# A nanobody on a helical surface: grease, charge and one key aspartate

Some protein surfaces ask a binder to do two things at once. The site here lies on helices, where greasy side chains (M66, I70, I73, L89, L96, I101) sit among charged ones (E63, R90, D93). A binder has to cover the grease without leaving the charges unanswered.

The target is the dimerisation domain of a glutamyl-tRNA reductase from the TACK group of archaea, an enzyme of tetrapyrrole biosynthesis.

Target sequence: MLIIQCISVQQTLLKEIEESRTWIDREKEETTYKRDLQKRIELINWVLENMKNPDIQPCPLIESKMNEIIDKINQTDSILKADKLHSELRILDWILYQVCINEK

The binder is a nanobody, which reaches the target through three loops, CDR1 to CDR3. Its residues are numbered sequentially along the chain, not by an antibody scheme.

Starting nanobody: EVQLQESGGGLVQAGGSLRLSCAASGRYLIFADMGWFRQAPGKEREFVAEIEWIGGGTYYADSVKGRFTISRDNAKNTVYLQMNSLKPEDTAVYYCAARRISGNGYQYWGQGTQVTVSS

Computed backbone of the complex, before any changes:
Amino acid sequence: MLIIQCISVQQTLLKEIEESRTWIDREKEETTYKRDLQKRIELINWVLENMKNPDIQPCPLIESKMNEIIDKINQTDSILKADKLHSELRILDWILYQVCINEK
Amino acid sequence: EVQLQESGGGLVQAGGSLRLSCAASGRYLIFADMGWFRQAPGKEREFVAEIEWIGGGTYYADSVKGRFTISRDNAKNTVYLQMNSLKPEDTAVYYCAARRISGNGYQYWGQGTQVTVSS
Repeated sequence: MLIIQCISVQQTLLKEIEESRTWIDREKEETTYKRDLQKRIELINWVLENMKNPDIQPCPLIESKMNEIIDKINQTDSILKADKLHSELRILDWILYQVCINEK
Repeated sequence: EVQLQESGGGLVQAGGSLRLSCAASGRYLIFADMGWFRQAPGKEREFVAEIEWIGGGTYYADSVKGRFTISRDNAKNTVYLQMNSLKPEDTAVYYCAARRISGNGYQYWGQGTQVTVSS
């Protein structure tokens, strides 16, 4: 059961990377959409890499990163920086849901 | 899973006050927003108030502006609705709701608490 669920989560994350790369290839301009897709791949890879280490608990790791980003959002006056941080937070919340909340 | 539990409803005379509480429990209690909705018999559920989890911005329906105040206690994962100057038209079941940061709408809902305002 747990092994099957872990494989399914990995497949879901890898599929998201593949779809994101496809959309990045179609986007000819440097846009916020392309930026967000690139960050999505980065954060998913970060989670997948940490999941390889049995000494790392992925769910507390993701949650801690989200709280760090929330603190940065609360401290910044920059609209552009806040937009980037909000995008990262949405991506991390999606990953948290897939890895830690969604049961199949 | 995330659970939301409302409390503080009851019977009150017009002009009176009530304070509703909504306690969130479970894991991963990081939301975009938490808020209050209400539903009177035979009517559609309507928005009352919401508070942003990040930044603390508050928003109110026009019908309650100036009378209701939403607030939160981060340490208790609890959101409050202070209802002042209550009117009979405020009679409804009040629901607490929370929205995930990656979600488009409110995903978590309480079971509701009855508020009855008598003339």

In the starting model, Y28 of CDR1 covers C59, E63, L96, C100 and I101 of the target, while I30 rests on M66. I54 of CDR2 sits against I70. In CDR3, R100 forms a salt bridge with D93 and lies on Y97, I101 packs against L89, R90 and D93, and S102 hydrogen-bonds to D93 while touching W94.

The structures are models, and each effect on binding is a computed forecast, not a laboratory result. Each candidate below is compared with the parent sequence, meaning the best design up to that point. Try guessing each outcome before reading on.

## 1. Y28M + G55L + R100K

The first candidate changed all three loops. Y28 covered a broad patch from C59 to I101 on the target, R100 held D93 through a salt bridge, and G55 had no steady contact.

The combination is computed to be strongly unfavorable, so the parent sequence stayed as it was. The model gave no dependable placement for the new side chains. Lysine keeps the positive charge of R100, so a likelier weakness is methionine at 28, which lacks tyrosine's aromatic ring.

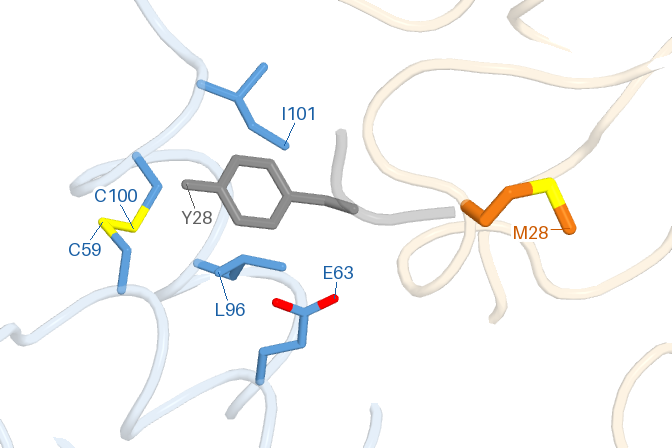
Y28M laid onto the parent's pose, near the target's C59, E63, L96, C100 and I101; old side chain gray, new one orange, target residues blue. The close-ups each come from a single predicted structure, whose polar contacts are dashed; the description keeps to bonds found in a majority of the models.

## 2. G55Y + R100K + S102W

This candidate again replaced R100, the partner of D93, with lysine. It also put a large aromatic at G55, which touched nothing steadily, and another at S102, which hydrogen-bonded to D93 and packed against D93 and W94.

The predicted effect is strongly negative, and the parent sequence was kept. No reliable set of new contacts emerged. Tryptophan is far larger than serine, and may not fit so close to D93.

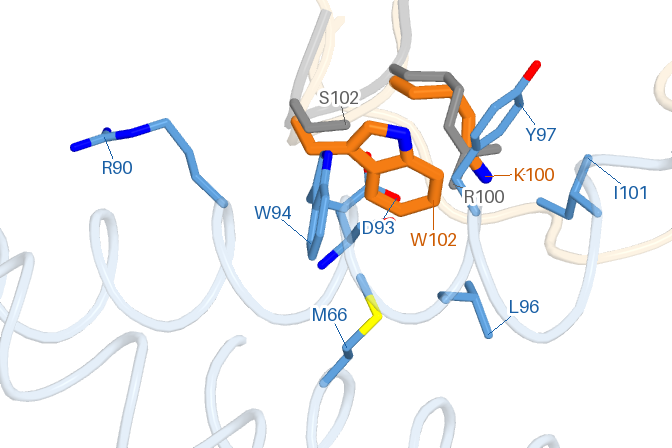
S102W and R100K laid onto the parent's pose, with the target's R90, D93, W94 and Y97 among the residues drawn.

## 3. R100M + I101R

Here the positive charge moved one position along CDR3. R100 had paired with D93 and packed on Y97; I101 had lain against L89, R90 and D93, with its backbone hydrogen-bonded to D93.

It scores far below the parent sequence, which was retained. The modelled interface was too uncertain to read contact by contact. One plausible problem is that arginine at 101 brings a positive charge toward the target's own R90.

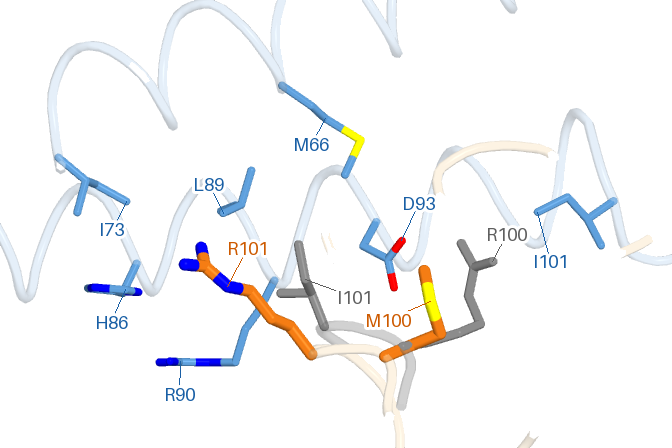
I101R and R100M laid onto the parent's pose, with the target's L89, R90 and D93 among the residues drawn.

## 4. I30V + R100Y

The I30V change trimmed a greasy side chain that rested on M66. R100Y exchanged the salt bridge to D93 for an aromatic ring.

The pair is predicted to be very harmful, leaving the parent sequence in place. The model did not settle on a trustworthy arrangement. Valine is a mild substitute for isoleucine, so the loss of the charge facing D93 is the more likely cause, though neither change was tested alone.

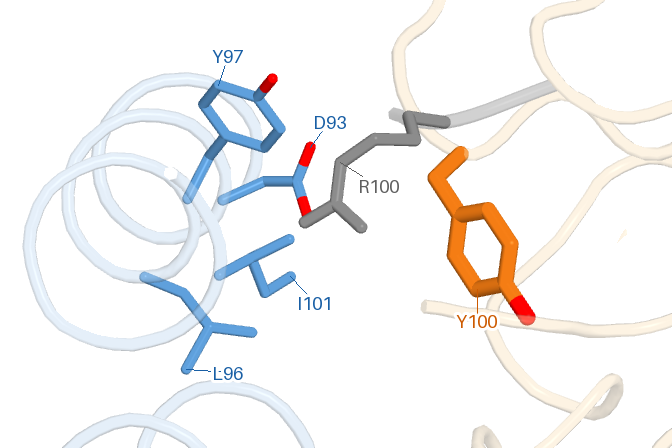
R100Y laid onto the parent's pose, near the target's D93, L96, Y97 and I101.

## 5. I101H + S102R

Both changes fell at the tip of CDR3. I101 supplied greasy contact with L89, R90 and D93, and S102 gave hydrogen bonds to D93 plus contact with W94.

The prediction is strongly deleterious; neither change was carried forward. No new contacts could be assigned with confidence. Arginine could in principle attract D93, but it is much longer than serine and may crowd the spot.

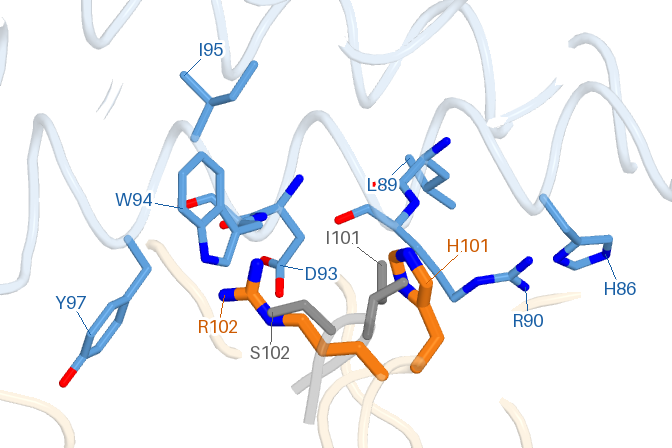
I101H and S102R laid onto the parent's pose, with the target's L89, R90, D93 and W94 among the residues drawn.

## 6. Y28D + I101V + S102D

This candidate placed aspartates at two contact positions: Y28, which packed on E63 and its greasy neighbors, and S102, which hydrogen-bonded to D93. I101V shortened the side chain lying on L89, R90 and D93.

Together they are computed to be highly unfavorable, and the parent sequence remained. The modelled contacts were not dependable. The new negative charges would face E63 and D93, which are also negative, so repulsion is a reasonable suspect.

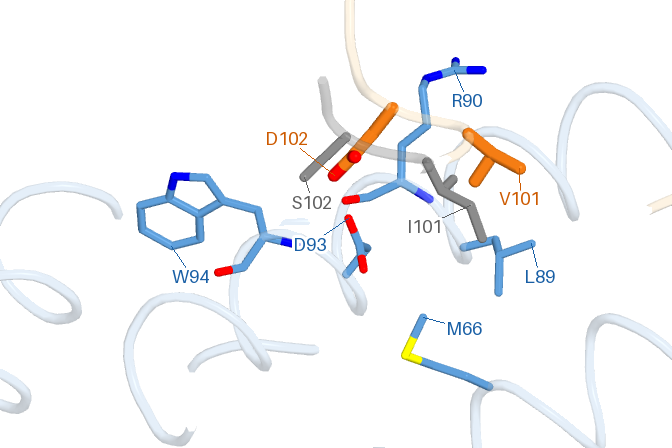
I101V and S102D laid onto the parent's pose, near the target's M66, L89, R90, D93 and W94.

## 7. I30R + G103F

I30 packed on M66, and the change to arginine gave it a long, charged side chain. G103, in CDR3, had no steady contact and became phenylalanine.

The combination is predicted to be beneficial, and both changes were carried into a new parent sequence. R30 hydrogen-bonds to N67 and F103 packs on Y97. The pose also shifts: F31 now reaches M66 and I70, and I54 moves from I70 to H86, while Y28 loses C59 and I101 loses its backbone hydrogen bond to D93. The added aromatic contact with Y97 may help, but the two changes were not separated.

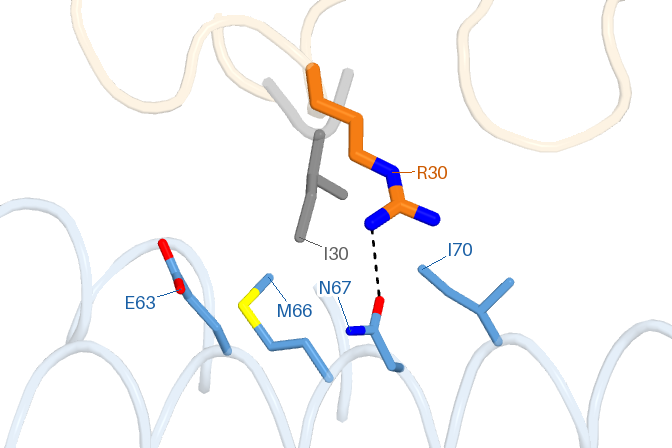
I30R beside the target's E63, M66, N67 and I70.

## 8. R27F + R100P + F103T

R27 hardly met the target, grazing only I101. R100 held D93 and packed on Y97, which the recently added F103 also covered.

The predicted effect is large and negative, so the parent sequence was unchanged. The model offered no firm interface. Proline cannot carry the charge that paired with D93, and threonine has no aromatic ring to lay on Y97; either loss could contribute.

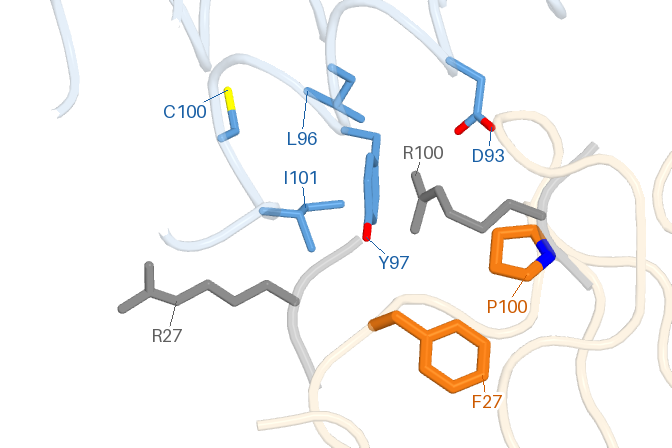
R100P and R27F laid onto the parent's pose, near the target's D93, L96, Y97, C100 and I101.

## 9. R30T + R100H + I101H

R30 hydrogen-bonded to N67, R100 formed the salt bridge with D93, and I101 packed against L89, R90 and D93. Threonine and two histidines took their places.

This candidate scores far below the parent sequence, which was kept. Its contacts could not be modelled with confidence. Histidine is often uncharged near neutral pH, so it is a less dependable partner for D93 than arginine.

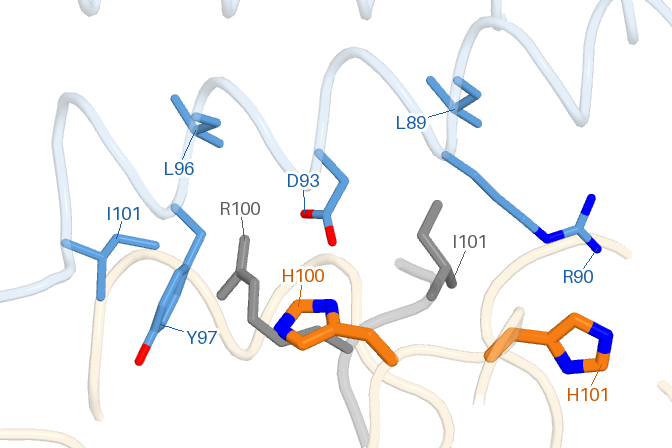
R100H and I101H laid onto the parent's pose, with the target's L89, R90, D93 and Y97 among the residues drawn.

## 10. F31W + S102K + F103K

F31 sat on M66 and I70, S102 hydrogen-bonded to D93, and F103 lay on Y97. The candidate enlarged the first and made lysines of the other two.

It is predicted to be severely harmful, and the parent sequence stood. No convincing placement was found. Lysine at 103 gives up the aromatic contact with Y97, one likely cost among three simultaneous changes.

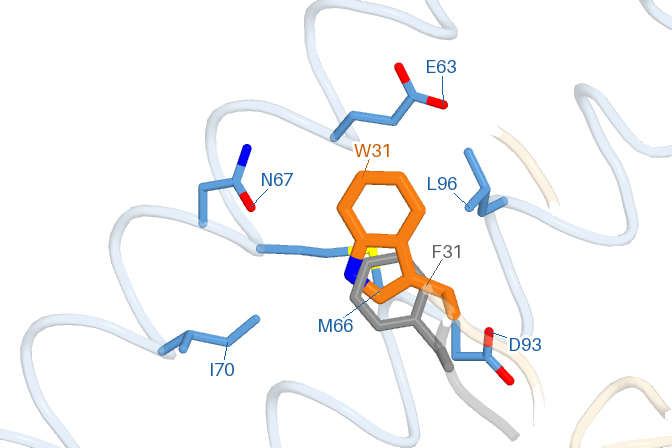
F31W with the target's E63, M66, I70 and D93 among the residues drawn.

## 11. G57S + I101F

G57, in CDR2, had no steady contact. I101 packed on L89, R90 and D93, and phenylalanine offered a larger greasy surface there.

The pair is computed to be strongly unfavorable, so neither change was kept. Yet F101 touches the same three residues as before, and S57 still touches nothing steadily. R27 even gains a hydrogen bond to the backbone of C100, R30 a salt bridge with E63, and F31 contact with E63. These contacts do not explain the poor result.

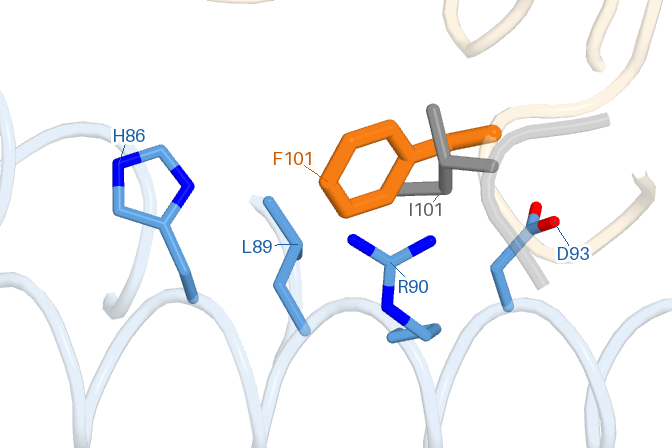
I101F near the target's H86, L89, R90 and D93.

## 12. Y28I + F31I + I54Q

Two aromatics in CDR1 became isoleucine: Y28, on E63, L96, C100 and I101, and F31, on M66 and I70. In CDR2, I54, which packed on H86 and R90, became glutamine.

The prediction is plainly negative, though less so than for most candidates so far; the parent sequence stayed. I28 touches only M66 and L96, I31 meets I70 and D93, and Q54 hydrogen-bonds to N74. R27 gains contact with I101. Isoleucine has no aromatic ring, and the narrower reach of residue 28 may be part of the cost.

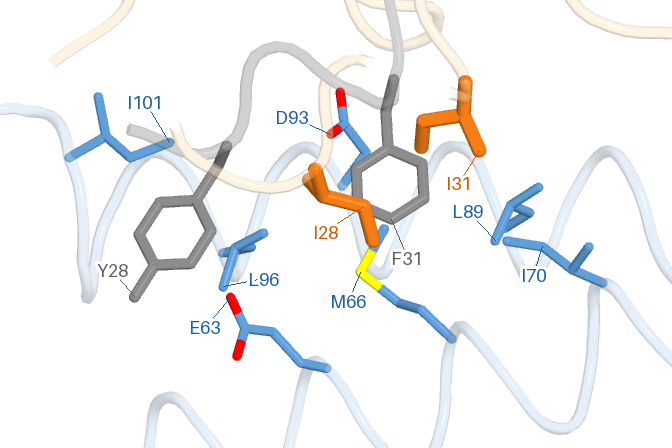
Y28I and F31I, with the target's E63, M66, I70, D93 and L96 among the residues drawn.

## 13. Y28I + I54H + R100Y

Y28I returned, now with histidine at 54 in place of the isoleucine on H86 and R90, and tyrosine in place of R100, the salt-bridge partner of D93.

The combination is predicted to be strongly deleterious, and the parent sequence was retained. The new contacts could not be resolved reliably. As in the earlier R100Y candidate, an uncharged ring leaves D93 without its salt bridge, a probable contributor.

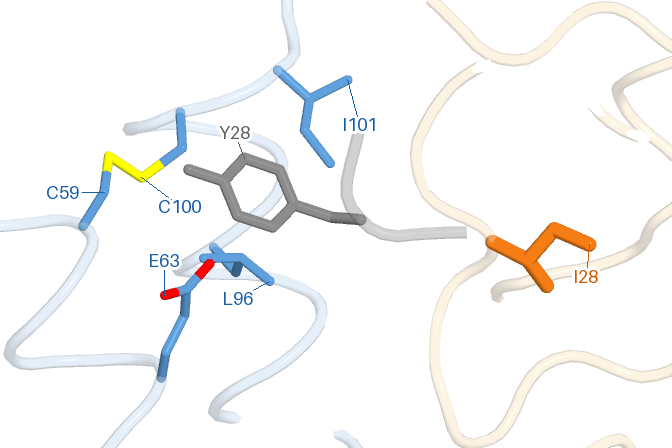
Y28I laid onto the parent's pose, near the target's C59, E63, L96, C100 and I101.

## 14. Y28L + F31L + I54M

This candidate kept all three positions greasy but removed both aromatic rings. Y28 had covered E63, L96, C100 and I101; F31 had covered M66 and I70; I54 had covered H86 and R90.

It scores below the parent sequence by a plain margin, and nothing was carried forward. L28 meets E63 and M66, L31 meets I70 and L89, and M54 keeps only H86. R27 gains I101 and W53 gains H86. Greasiness alone apparently does not replace what tyrosine provided at 28.

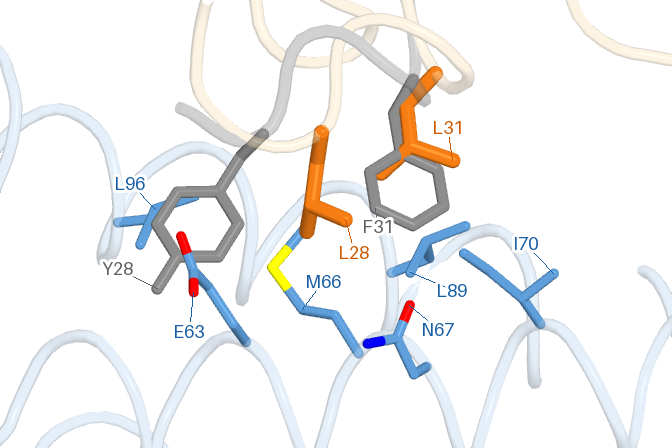
Y28L and F31L, with the target's E63, M66, I70, L89 and L96 among the residues drawn.

## 15. Y28W + I54T + I101Y

Y28W kept an aromatic ring over E63, L96, C100 and I101. I54T made the residue on H86 and R90 smaller and more polar, while I101Y enlarged the one on L89, R90 and D93.

The predicted effect is sharply negative, so the parent sequence held. No dependable interface was modelled. Tryptophan is bulkier than tyrosine and may not fit the same space, but the other two changes could be just as responsible.

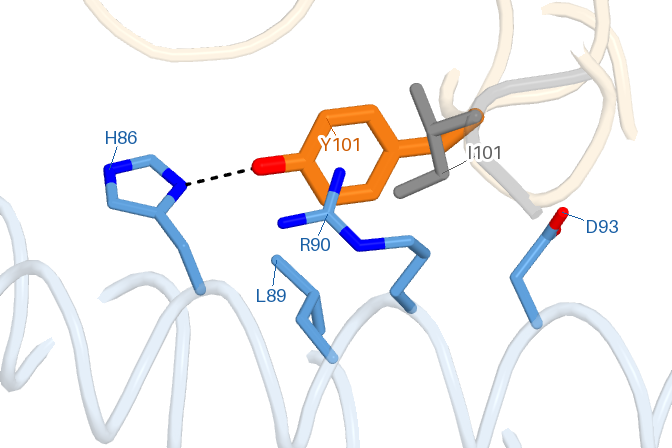
I101Y near the target's H86, L89, R90 and D93.

## 16. F31W + S102M

F31, on M66 and I70, again became tryptophan. S102, with its hydrogen bonds to D93 and contact with W94, became methionine.

This is computed to be very unfavorable, and the parent sequence did not change. The model was unsure where the new side chains belong. Methionine's side chain cannot replace the polar interaction serine offers D93, which may account for some of the loss.

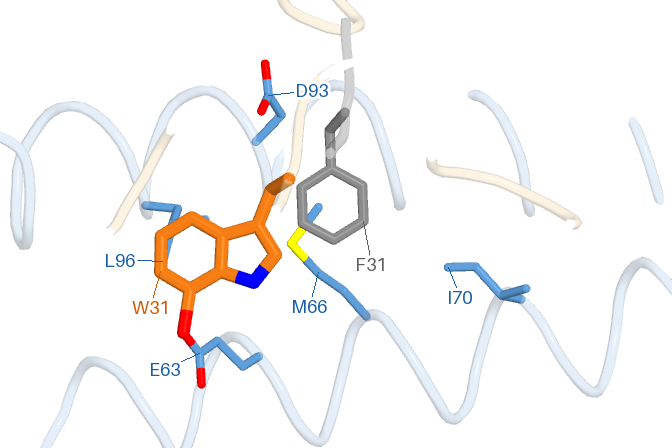
F31W near the target's E63, M66, I70, D93 and L96.

## 17. R30I + D33A + I101P

R30, hydrogen-bonded to N67, went back to the starting isoleucine. D33 had no steady contact and became alanine. I101, on L89, R90 and D93, became proline.

The trio is predicted to be helpful, and all three changes entered the new parent sequence. I30 packs on M66 again, and P101 touches the same three residues as I101 did. I54 gains I70 and I73, while F31 gives up M66 and I70. Proline's rigidity may help hold the loop in shape, but no variant isolates it from the other two changes.

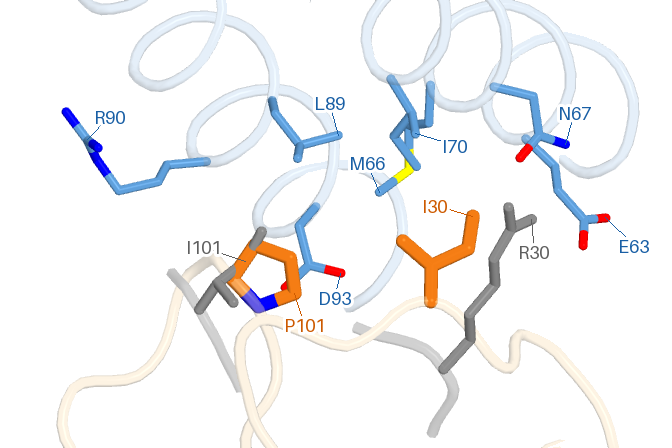
I101P and R30I, with the target's M66, N67, L89, R90 and D93 among the residues drawn.

## 18. R100I + P101R

The charge moved along CDR3 once more. R100 had the salt bridge with D93, and P101 packed on L89, R90 and D93.

The swap is predicted to be strongly harmful, and the parent sequence was kept. The pose is different: R101 takes over the salt bridge with D93, while I100 makes a backbone hydrogen bond to R90. However, R101 also sits close to R90, and this clash of like charges is a likely penalty.

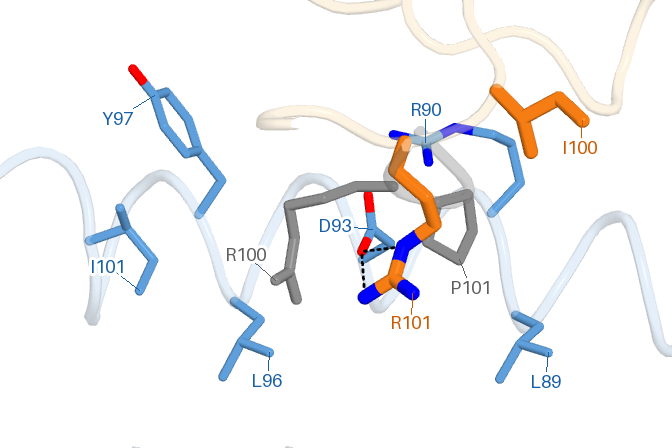
P101R and R100I, with the target's L89, R90, D93 and Y97 among the residues drawn.

## 19. Y28V + S102R

Y28 covered C59, E63, L96, C100 and I101, and valine is much smaller. S102 hydrogen-bonded to D93 and touched W94, and arginine is much longer.

The pair scores far below the parent sequence, which therefore remained. No reliable contacts could be read from the model. Valine probably cannot cover the patch that tyrosine did, though S102R may be equally to blame.

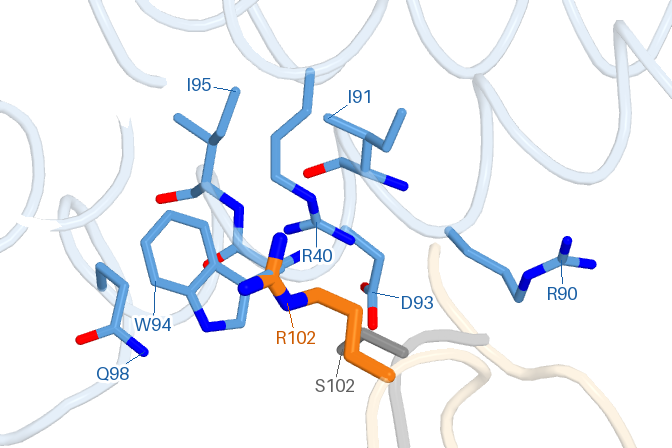
S102R laid onto the parent's pose, with the target's R90, D93, W94 and Q98 among the residues drawn.

## The final design

The best design overall is the candidate that brought in R30I, D33A and I101P. Relative to the starting nanobody it carries D33A, I101P and G103F, with I30 back in its original form. Its binding is predicted to be far better than the start's, and its interface is modelled with confidence.

Final nanobody: EVQLQESGGGLVQAGGSLRLSCAASGRYLIFAAMGWFRQAPGKEREFVAEIEWIGGGTYYADSVKGRFTISRDNAKNTVYLQMNSLKPEDTAVYYCAARRPSFNGYQYWGQGTQVTVSS

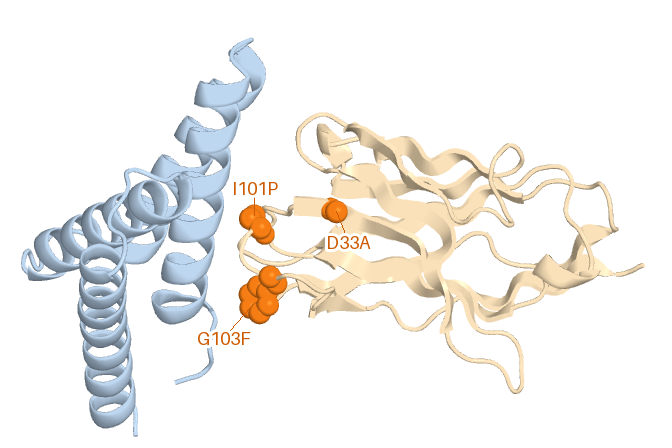
The whole final complex, with the target in pale blue, the binder in pale orange, and the side chains that differ from the start as orange spheres.

## What this target wants from a binder

The predictions favor a tyrosine at binder position 28, over C59, E63, L96, C100 and I101. Methionine, aspartate, isoleucine, leucine, tryptophan and valine all appeared there only in candidates that lost, always alongside other changes.

D93 is the polar anchor. The predictions favor arginine at 100 for the salt bridge and a small, polar serine at 102 for the hydrogen bonds. Even lysine at 100 appeared only in losing combinations, so positive charge alone may not be enough. At 102, neither larger side chains nor aspartate did well.

Position 101 lies between L89, R90 and D93. Proline was part of a winning combination; arginine, which risks repulsion from R90, is best avoided. Phenylalanine kept the same contacts and still lost, so contacts alone are an incomplete guide.

An aromatic at 103 is a promising partner for Y97, and isoleucine at 54 suits the greasy I70 and I73. Position 30 looks more forgiving: both isoleucine on M66 and arginine on N67 appeared in improved designs. D33A came with an improvement too, but it touches nothing steadily and its own share is unknown.

Because nearly every candidate combined changes, these are leanings rather than rules. The most useful next comparisons would be single changes at 28, 100, 101 and 103.